Client: The target is a plasmid stabilization protein from Nostocales: MMTLVLASSFKRAFKRLVRRQPELQERIEERLTLLASDPFDPLLQTHKLKGKLSGAWACSVDYDCRIVFNFVQNPESDQEEILLIDIGSHDEVY

My starting nanobody is: QVQLQESGGGLVQPGGSLRLSCAASGFAFIVSSMYWVRQAPEKGLEWVSTIRPLTDATYYKDSVKGRFTVSRDNAKNTLYLQMNSLKPEDAAQYYCAKIAYSRRRRSLTRREFAYRGQGTQVTVSS

Predicted complex (target, then binder):
């Protein structure tokens, strides 16, 4: 299981999204749980991003909701971690 | 592996207070909703309180509103329940809990409170 690290941008986007669509909160929690356990689980449809977001990854929450993240090294432990960068609709994150 | 360990229970007089703790490990605590549930003798598992991640929104069973306060410390991976004005009907085994998700084809199946610790006993004697 990988550690999730939350960027302030992700926290802000999460709060804004859940305020507008409270029904998504449990789905987001389930996807984040799965992402920490196996970031390449087929259910997540994890893929690398291109263009201005090159080097980052996205995974699916539902039809129109994605999580943007990156793999980063913990400088003190050499363990790889997941940095959560953003969450939102296709138009908001692409 | 998900591990949850409750502590802080005990014997208290009516009107007294207790603070329960739940040490959590083996999952992404900071992004998980956490729950307190309880079980009295000859009763089923009863929901008491919920705290949501990030917003820290809290929810309570009506009979405990104003008396119980749920909180979390993400730096310590610890969940708390402050119980004030305790009544005999609050006596129960208290558990912190997490919802489990099981994979089924192209979806996850939610399993209510599948992860619980061993619990901590709260006894209220008159």
């Amino acid at each position: 299981m990988m550690t999730l690290v939350l960027a302030s941008s992700f926290k802000r986007a999460f709060k804004r999204l859940v305020r507008r669509q409270p029904e998504l909160q449990e789905r987001i929690e389930e996807r984040l749980t799965l992402l920490a356990s196996d970031p390449f689980d087929p259910l997540l449809q994890t893929h690398k991003l291109k263009g201005k977001l090159s080097g980052a990854w996205a995974c699916s929450v539902d039809y129109d909701c994605r999580i943007v993240f990156n793999f980063v090294q913990n400088p003190e432990s050499d363990q790889e971690e997941i940095l959560l960068i953003d969450i939102g609709s296709h138009d908001e994150v692409y | 592996q998900v591990q949850l360990q409750e502590s802080g229970g005990g014997l208290v007089q009516p009107g007294g207070s207790l603070r329960l703790s739940c040490a959590a490990s083996g999952f992404a605590f900071i992004v998980s909703s956490m729950y307190w549930v309880r079980q009295a003798p000859e009763k089923g598992l009863e929901w008491v309180s919920t705290i949501r991640p990030l917003t820290d929104a809290t929810y309570y069973k009506d009979s405990v509103k104003g008396r119980f306060t749920v909180s979390r410390d993400n730096a310590k991976n610890t969940l708390y329940l402050q119980m004030n004005s305790l009544k005999p009907e609050d006596a129960a085994q208290y558990y912190c809990a997490k919802i489990a998700y099981s994979r089924r084809r192209r979806s996850l199946t939610r399993r209510e409170f599948a992860y619980r610790g061993q619990g901590t006993q709260v006894t209220v004697s008159s």

Where does it sit?

Consultant: On a mostly helical surface. Numbering each chain sequentially, binder A28, V31 and L54 cover a hydrophobic patch of target L4, L6, F14 and L32. Nearby, binder S33 hydrogen-bonds to target E29, binder R52 and R110 form salt bridges with target E26, and binder R103 pairs with target D41. All structures and outcomes here are computed, with no experiment behind them.

Client: Should I prioritize a binder with R to H at position 52 and R to L at position 110?

Consultant: Both arginines pair with target E26, and R52 also rests against target Q25. No, deprioritize it; predicted binding falls. No reliable pose emerges, plausibly because two positive charges facing an acidic helix are gone.

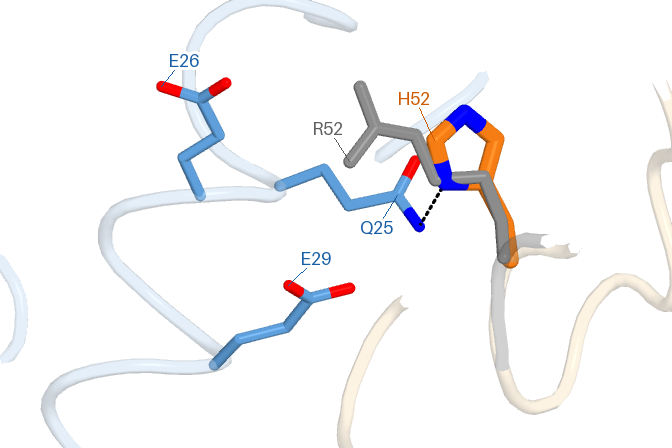
R to H at position 52 near target Q25, E26 and E29, with the old side chain gray, the new orange and target residues blue. In every panel, a dashed line is a polar contact in that particular model; the text follows the consensus of the predictions, so the two can differ.

Client: Would you expect Y to L at position 101 and R to K at position 103 to destabilise the complex?

Consultant: Y101 lies against target E30, and R103 pairs with target D41. Yes, it is likely destabilised. The pose is uncertain. Lysine may not reproduce arginine's reach, but neither substitution is isolated.

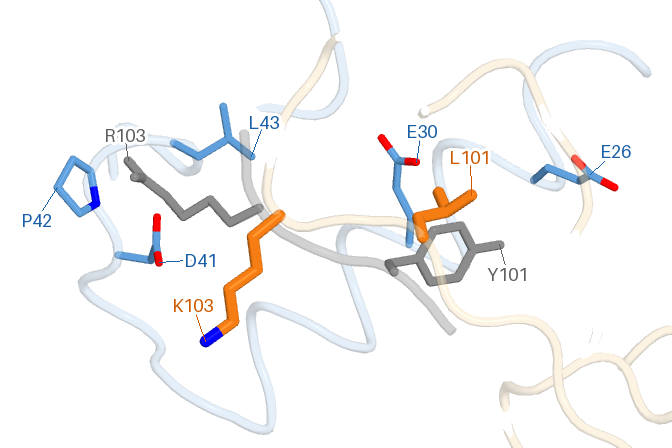
Y to L at position 101 and R to K at position 103, overlaid on the baseline pose near target E26, E30, D41, P42 and L43.

Client: Tag this variant better, worse or tie: F to Y at position 27, A to K at 28, L to I at 108 and R to S at 110.

Consultant: F27 grazes target M1, A28 meets target L4, L108 covers target E30 and L43, and R110 pairs with target E26. Worse, by prediction, with no dependable pose. Placing a charge beside leucine while removing a salt bridge may explain it.

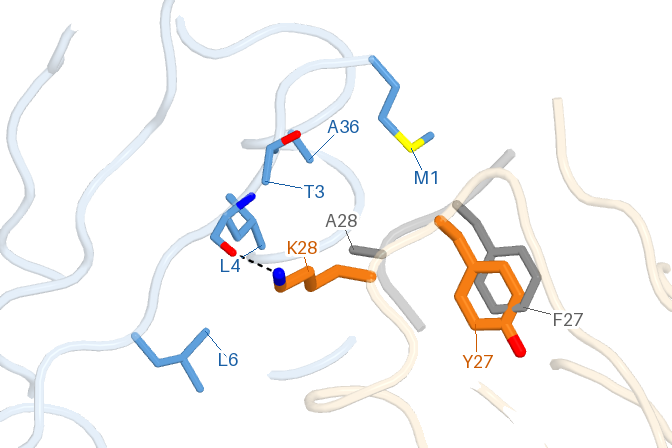
A to K at position 28 and F to Y at position 27, near target M1, T3, L4, L6 and A36.

Client: Do I to F at position 30 and R to N at position 110 make a better binder?

Consultant: I30 brushes target L6, while R110 bridges to target E26. No, a worse one is predicted. Its placement is unresolved, but neutral asparagine cannot keep that charge pairing, a possible cause.

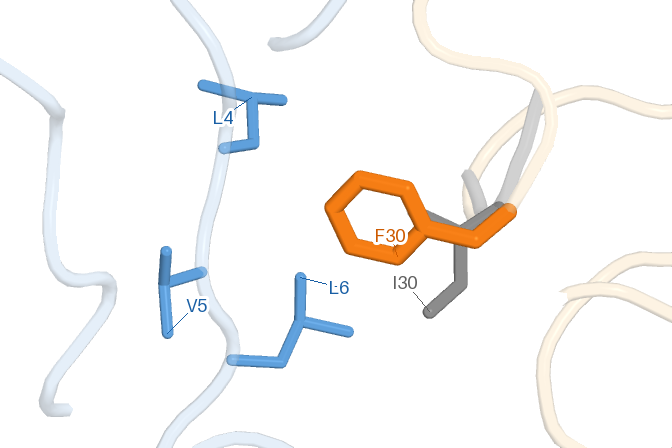
I to F at position 30, overlaid on the baseline pose near target L4, V5 and L6.

Client: Do A to S at position 28, S to Y at 33, L to F at 108 and R to S at 110 reduce binding?

Consultant: A28 contacts target L4, S33 target E29, L108 target E30 and L43, and R110 target E26. Yes, predicted binding drops, and no clear pose remains. The aromatic rings may crowd the helix, and the salt bridge goes again.

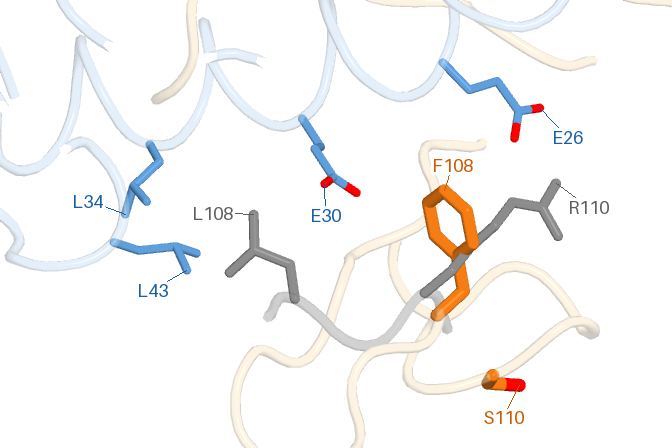
L to F at position 108 and R to S at position 110, overlaid on the baseline pose near target E26, E30, L34 and L43.

Client: Is a variant with I to V at position 30, S to T at 32, I to D at 99 and E to P at 112 worth pursuing?

Consultant: I30 skims target L6 and S32 target E29; the other two make no lasting contact. Yes, it is predicted to bind better, and becomes the baseline. V30 settles against target L6, T32 still skims target E29, and binder Y101 gains target T33. Smaller valine may fit more snugly, though D99 and P112 could shape CDR3 without touching the target.

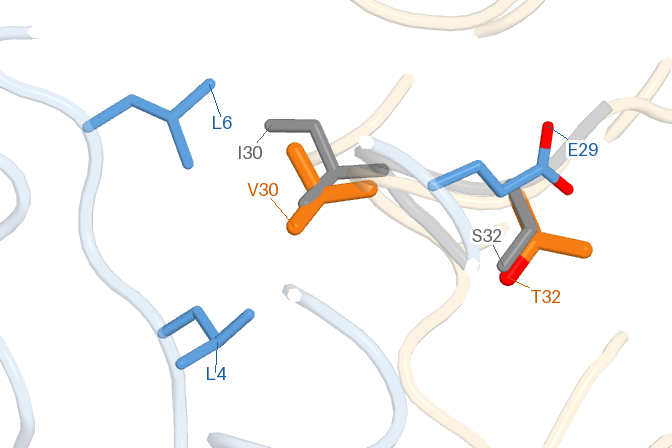
I to V at position 30 and S to T at position 32, near target L4, L6 and E29.

Client: Should I prioritize V to I at position 30, S to G at 33, P to G at 53 and L to Y at 54?

Consultant: V30 contacts target L6, S33 bonds to target E29, P53 grazes target F14, Q25 and E29, and L54 covers target L6 and F14. No; expected binding falls. The pose shifts: I30 and G33 lose contact, G53 brushes target V72, and Y54 meets target A7 and L83 and hydrogen-bonds to target S8's backbone. Two glycines may loosen the loops.

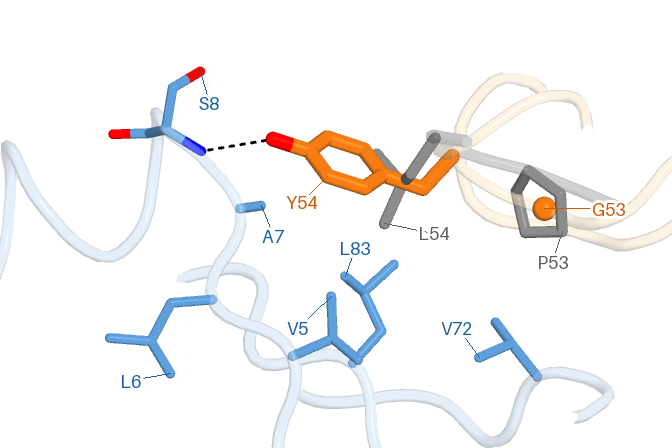
L to Y at position 54 and P to G at position 53, with the old binder overlaid on the new pose near target V5, L6, A7, S8, V72 and L83.

Client: Would S to Y at position 33 and R to N at position 106 destabilise the complex?

Consultant: S33 bonds to target E29; R106 lies against target L34 and L43 and pairs with target D41. Yes, the predicted loss is large, leaving no trustworthy pose. Tyrosine may be too bulky, and asparagine lacks arginine's length and charge.

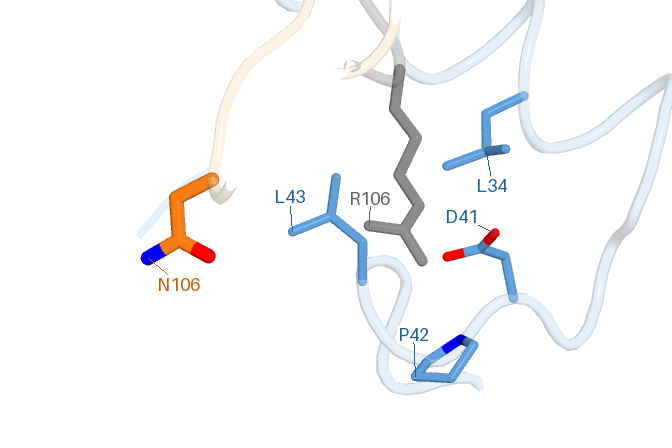
R to N at position 106, overlaid on the baseline pose near target L34, D41, P42 and L43.

Client: Better, worse or tie: A to I at position 28, T to N at 32, P to N at 53 and T to Q at 55?

Consultant: T55 rests on target F14. The others touch lightly: A28 at target M1, L4 and A36, T32 at target E29, and P53 at target F14, Q25 and E29. Far worse, as modelled. Without a settled pose the cause is unclear, though losing proline could relax CDR2.

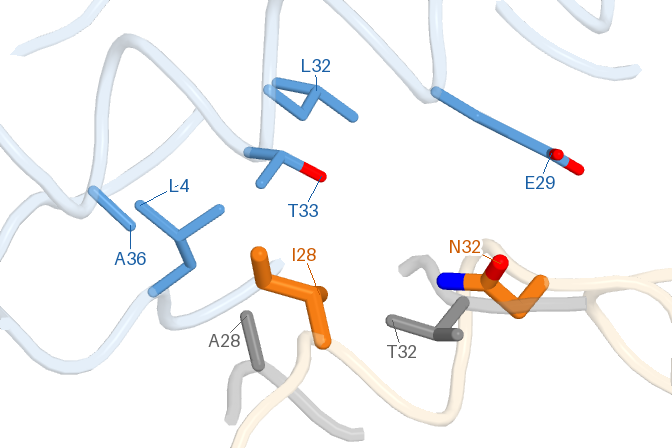
A to I at position 28 and T to N at position 32, near target L4, E29, L32, T33 and A36.

Client: Do G to I at position 26 and V to N at position 31 improve the binder?

Consultant: G26 grazes target M1, and V31 nestles against target L4 and L32. No, it is predicted to be worse. In a different pose, I26 brushes target G51, while N31 meets target L83 and I85 and makes a backbone hydrogen bond with target N70. A polar amide probably suits the original leucine patch poorly.

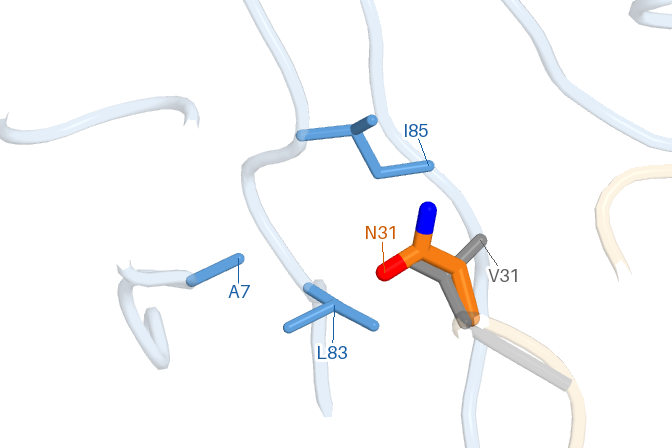
V to N at position 31, with the old binder overlaid on the new pose near target A7, L83 and I85.

Client: Do T to G at position 32, L to F at 54, R to S at 106 and L to Y at 108 reduce binding?

Consultant: T32 skims target E29, L54 covers target L6 and F14, R106 contacts target L34, D41 and L43, and L108 meets target E26 and E30. Yes, predicted binding drops sharply, with no convincing pose. Oversized rings and the lost salt bridge to target D41 are plausible causes.

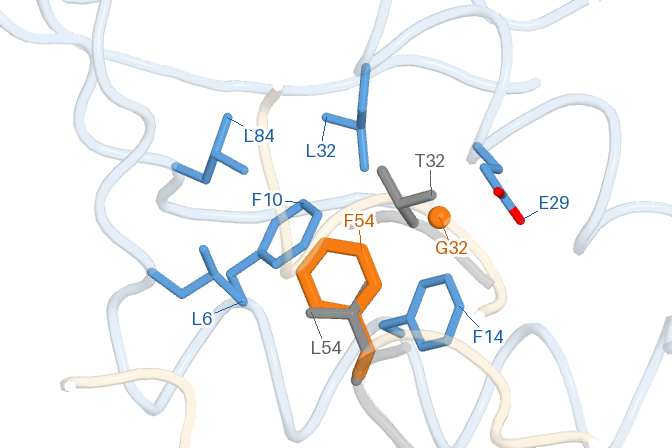
L to F at position 54 and T to G at position 32, overlaid on the baseline pose near target L6, F10, F14, E29, L32 and L84.

Client: Is G to I at position 26 with P to R at position 53 worth pursuing?

Consultant: G26 brushes target M1, and P53 brushes target F14, Q25 and E29. No, it is expected to bind far worse, and cannot be placed reliably. Such light contacts explain little; glycine and proline may instead maintain loop shape.

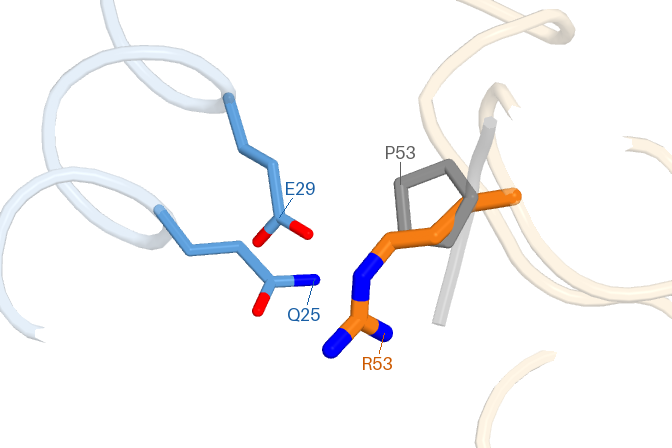
P to R at position 53, near target Q25 and E29.

Client: Should I prioritize T to N at position 32 and A to E at position 57?

Consultant: T32 grazes target E29, and A57 has no persistent contact. Yes; predicted binding rises, making this the baseline. N32 lightly touches target E29 and T33, while E57 stays out of contact. Binder R103 gains packing against target L43, and binder R110 against target E26. Asparagine's longer polar side chain may help, though its effect is not isolated.

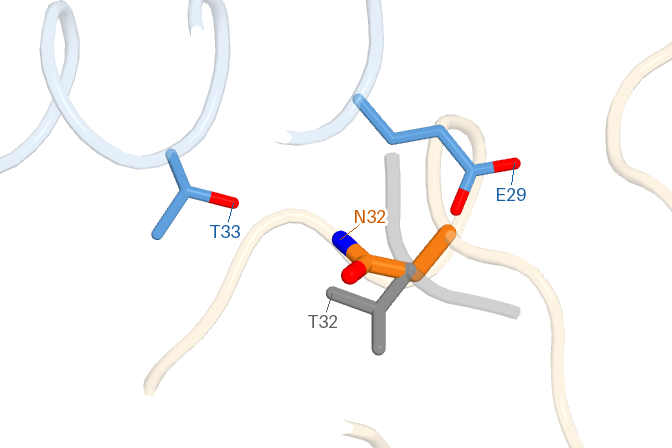
T to N at position 32, near target E29 and T33.

Client: Would you expect R to L at position 52 and L to G at position 108 to destabilise the complex?

Consultant: R52 leans on target Q25, and L108 on target E30 and L43. Yes, severely, by prediction. No firm pose results, perhaps because glycine leaves a gap and another positive charge disappears.

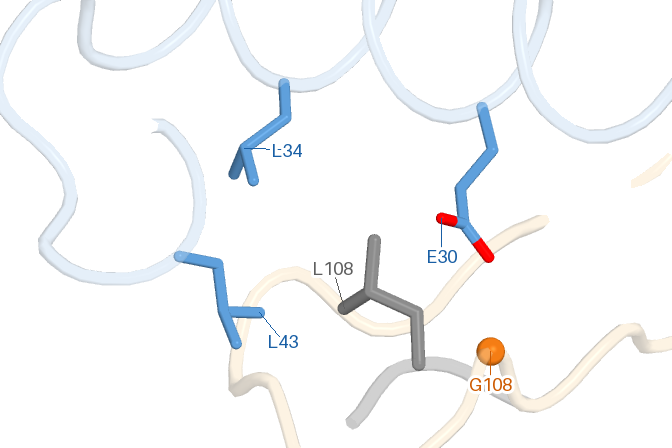
L to G at position 108, overlaid on the baseline pose near target E30, L34 and L43.

Client: How would you tag V to W at position 31, S to Y at 107, L to N at 108 and R to H at 110?

Consultant: V31 contacts target L6 and L32, S107 skims target L43, L108 covers target E30 and L43, and R110 pairs with target E26. Far worse, as computed, with the placement unresolved. Tryptophan may overfill the hydrophobic patch while CDR3 gives up packing and charge.

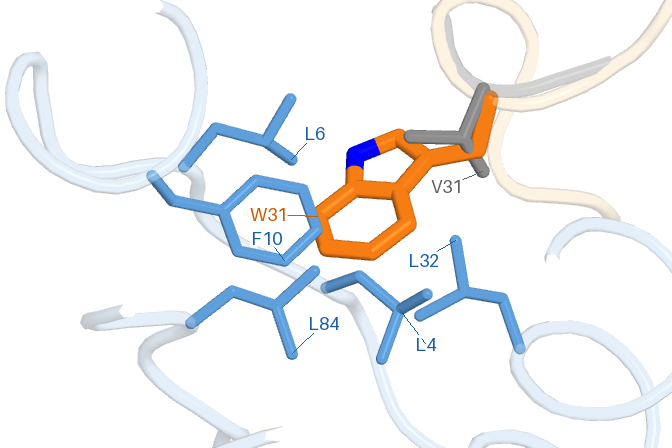
V to W at position 31, overlaid on the baseline pose near target L4, L6, F10, L32 and L84.

Client: Do G to A at position 26 and S to K at position 107 make a better binder?

Consultant: G26 just reaches target M1, and S107 target L43. No, a much worse one is predicted, without a dependable pose. The contacts do not explain this; position 26 may need glycine's backbone freedom.

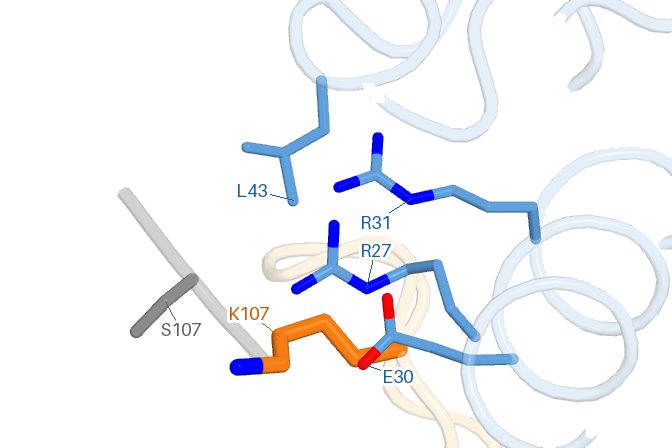
S to K at position 107, overlaid on the baseline pose near target R27, E30, R31 and L43.

Client: Do S to A at position 33 and Y to L at position 101 reduce binding?

Consultant: S33 hydrogen-bonds to target E29, and Y101 rests on target E30 and T33. No, predicted binding increases, and both join the baseline. A33 only grazes target E29, and L101 keeps tyrosine's partners. Binder R52 trades target Q25 for a salt bridge with target E29, binder N32 hydrogen-bonds to target T33, and binder V31 shifts from target L6 to L4, where binder A28 loses its packing. Alanine may free the glutamate to pair with arginine, though leucine could also contribute.

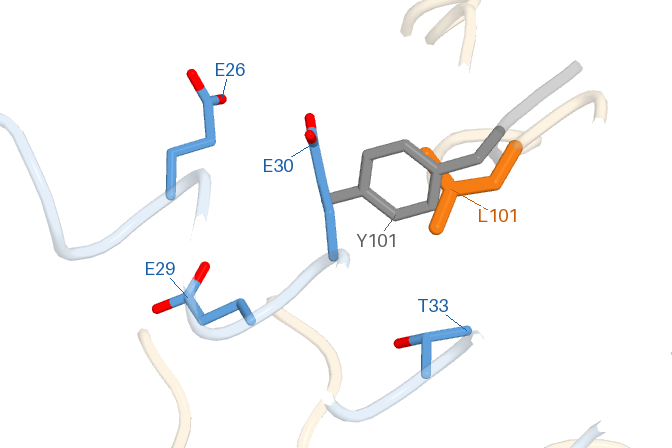
Y to L at position 101, near target E26, E29, E30 and T33.

Client: Which design is best overall?

Consultant: That latest baseline: QVQLQESGGGLVQPGGSLRLSCAASGFAFVVNAMYWVRQAPEKGLEWVSTIRPLTDETYYKDSVKGRFTVSRDNAKNTLYLQMNSLKPEDAAQYYCAKDALSRRRRSLTRRPFAYRGQGTQVTVSS

It carries V30, N32, A33, E57, D99, L101 and P112, has a confidently modelled interface, and is predicted to bind far better than the start.

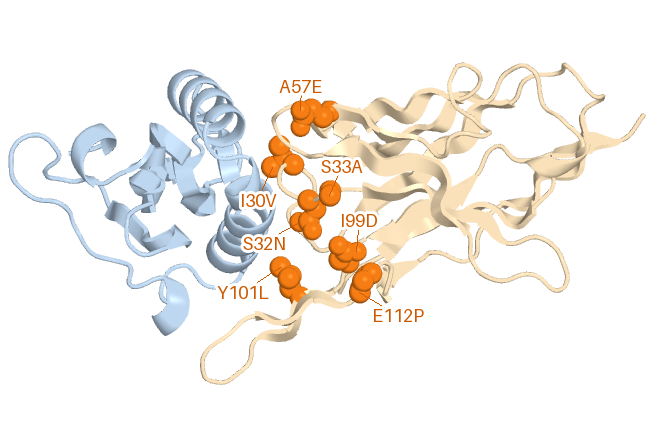
The final complex, with the target pale blue, the binder pale orange and side chains that differ from the start as orange spheres.

Client: What does this target want from a binder?

Consultant: The predictions favor modest aliphatic side chains on its hydrophobic surfaces. Binder V30, V31 and L54, helped by T55, cover target L4, L6, F14 and L32, while binder L101 and L108 lie along target E30, T33, L34 and L43.

They also favor arginines facing the acids: binder R52 at target E29, R103 at target D41, and R110 at target E26 and E30, with binder R106 retained. Binder position 32 suits a hydrogen-bond partner for target T33, and position 33 a small residue.

They disfavor variants that remove those arginines, put aromatics at binder positions 30, 31, 33, 54 or 108, or replace binder G26 or P53. Because every variant combines substitutions, each preference remains an inference.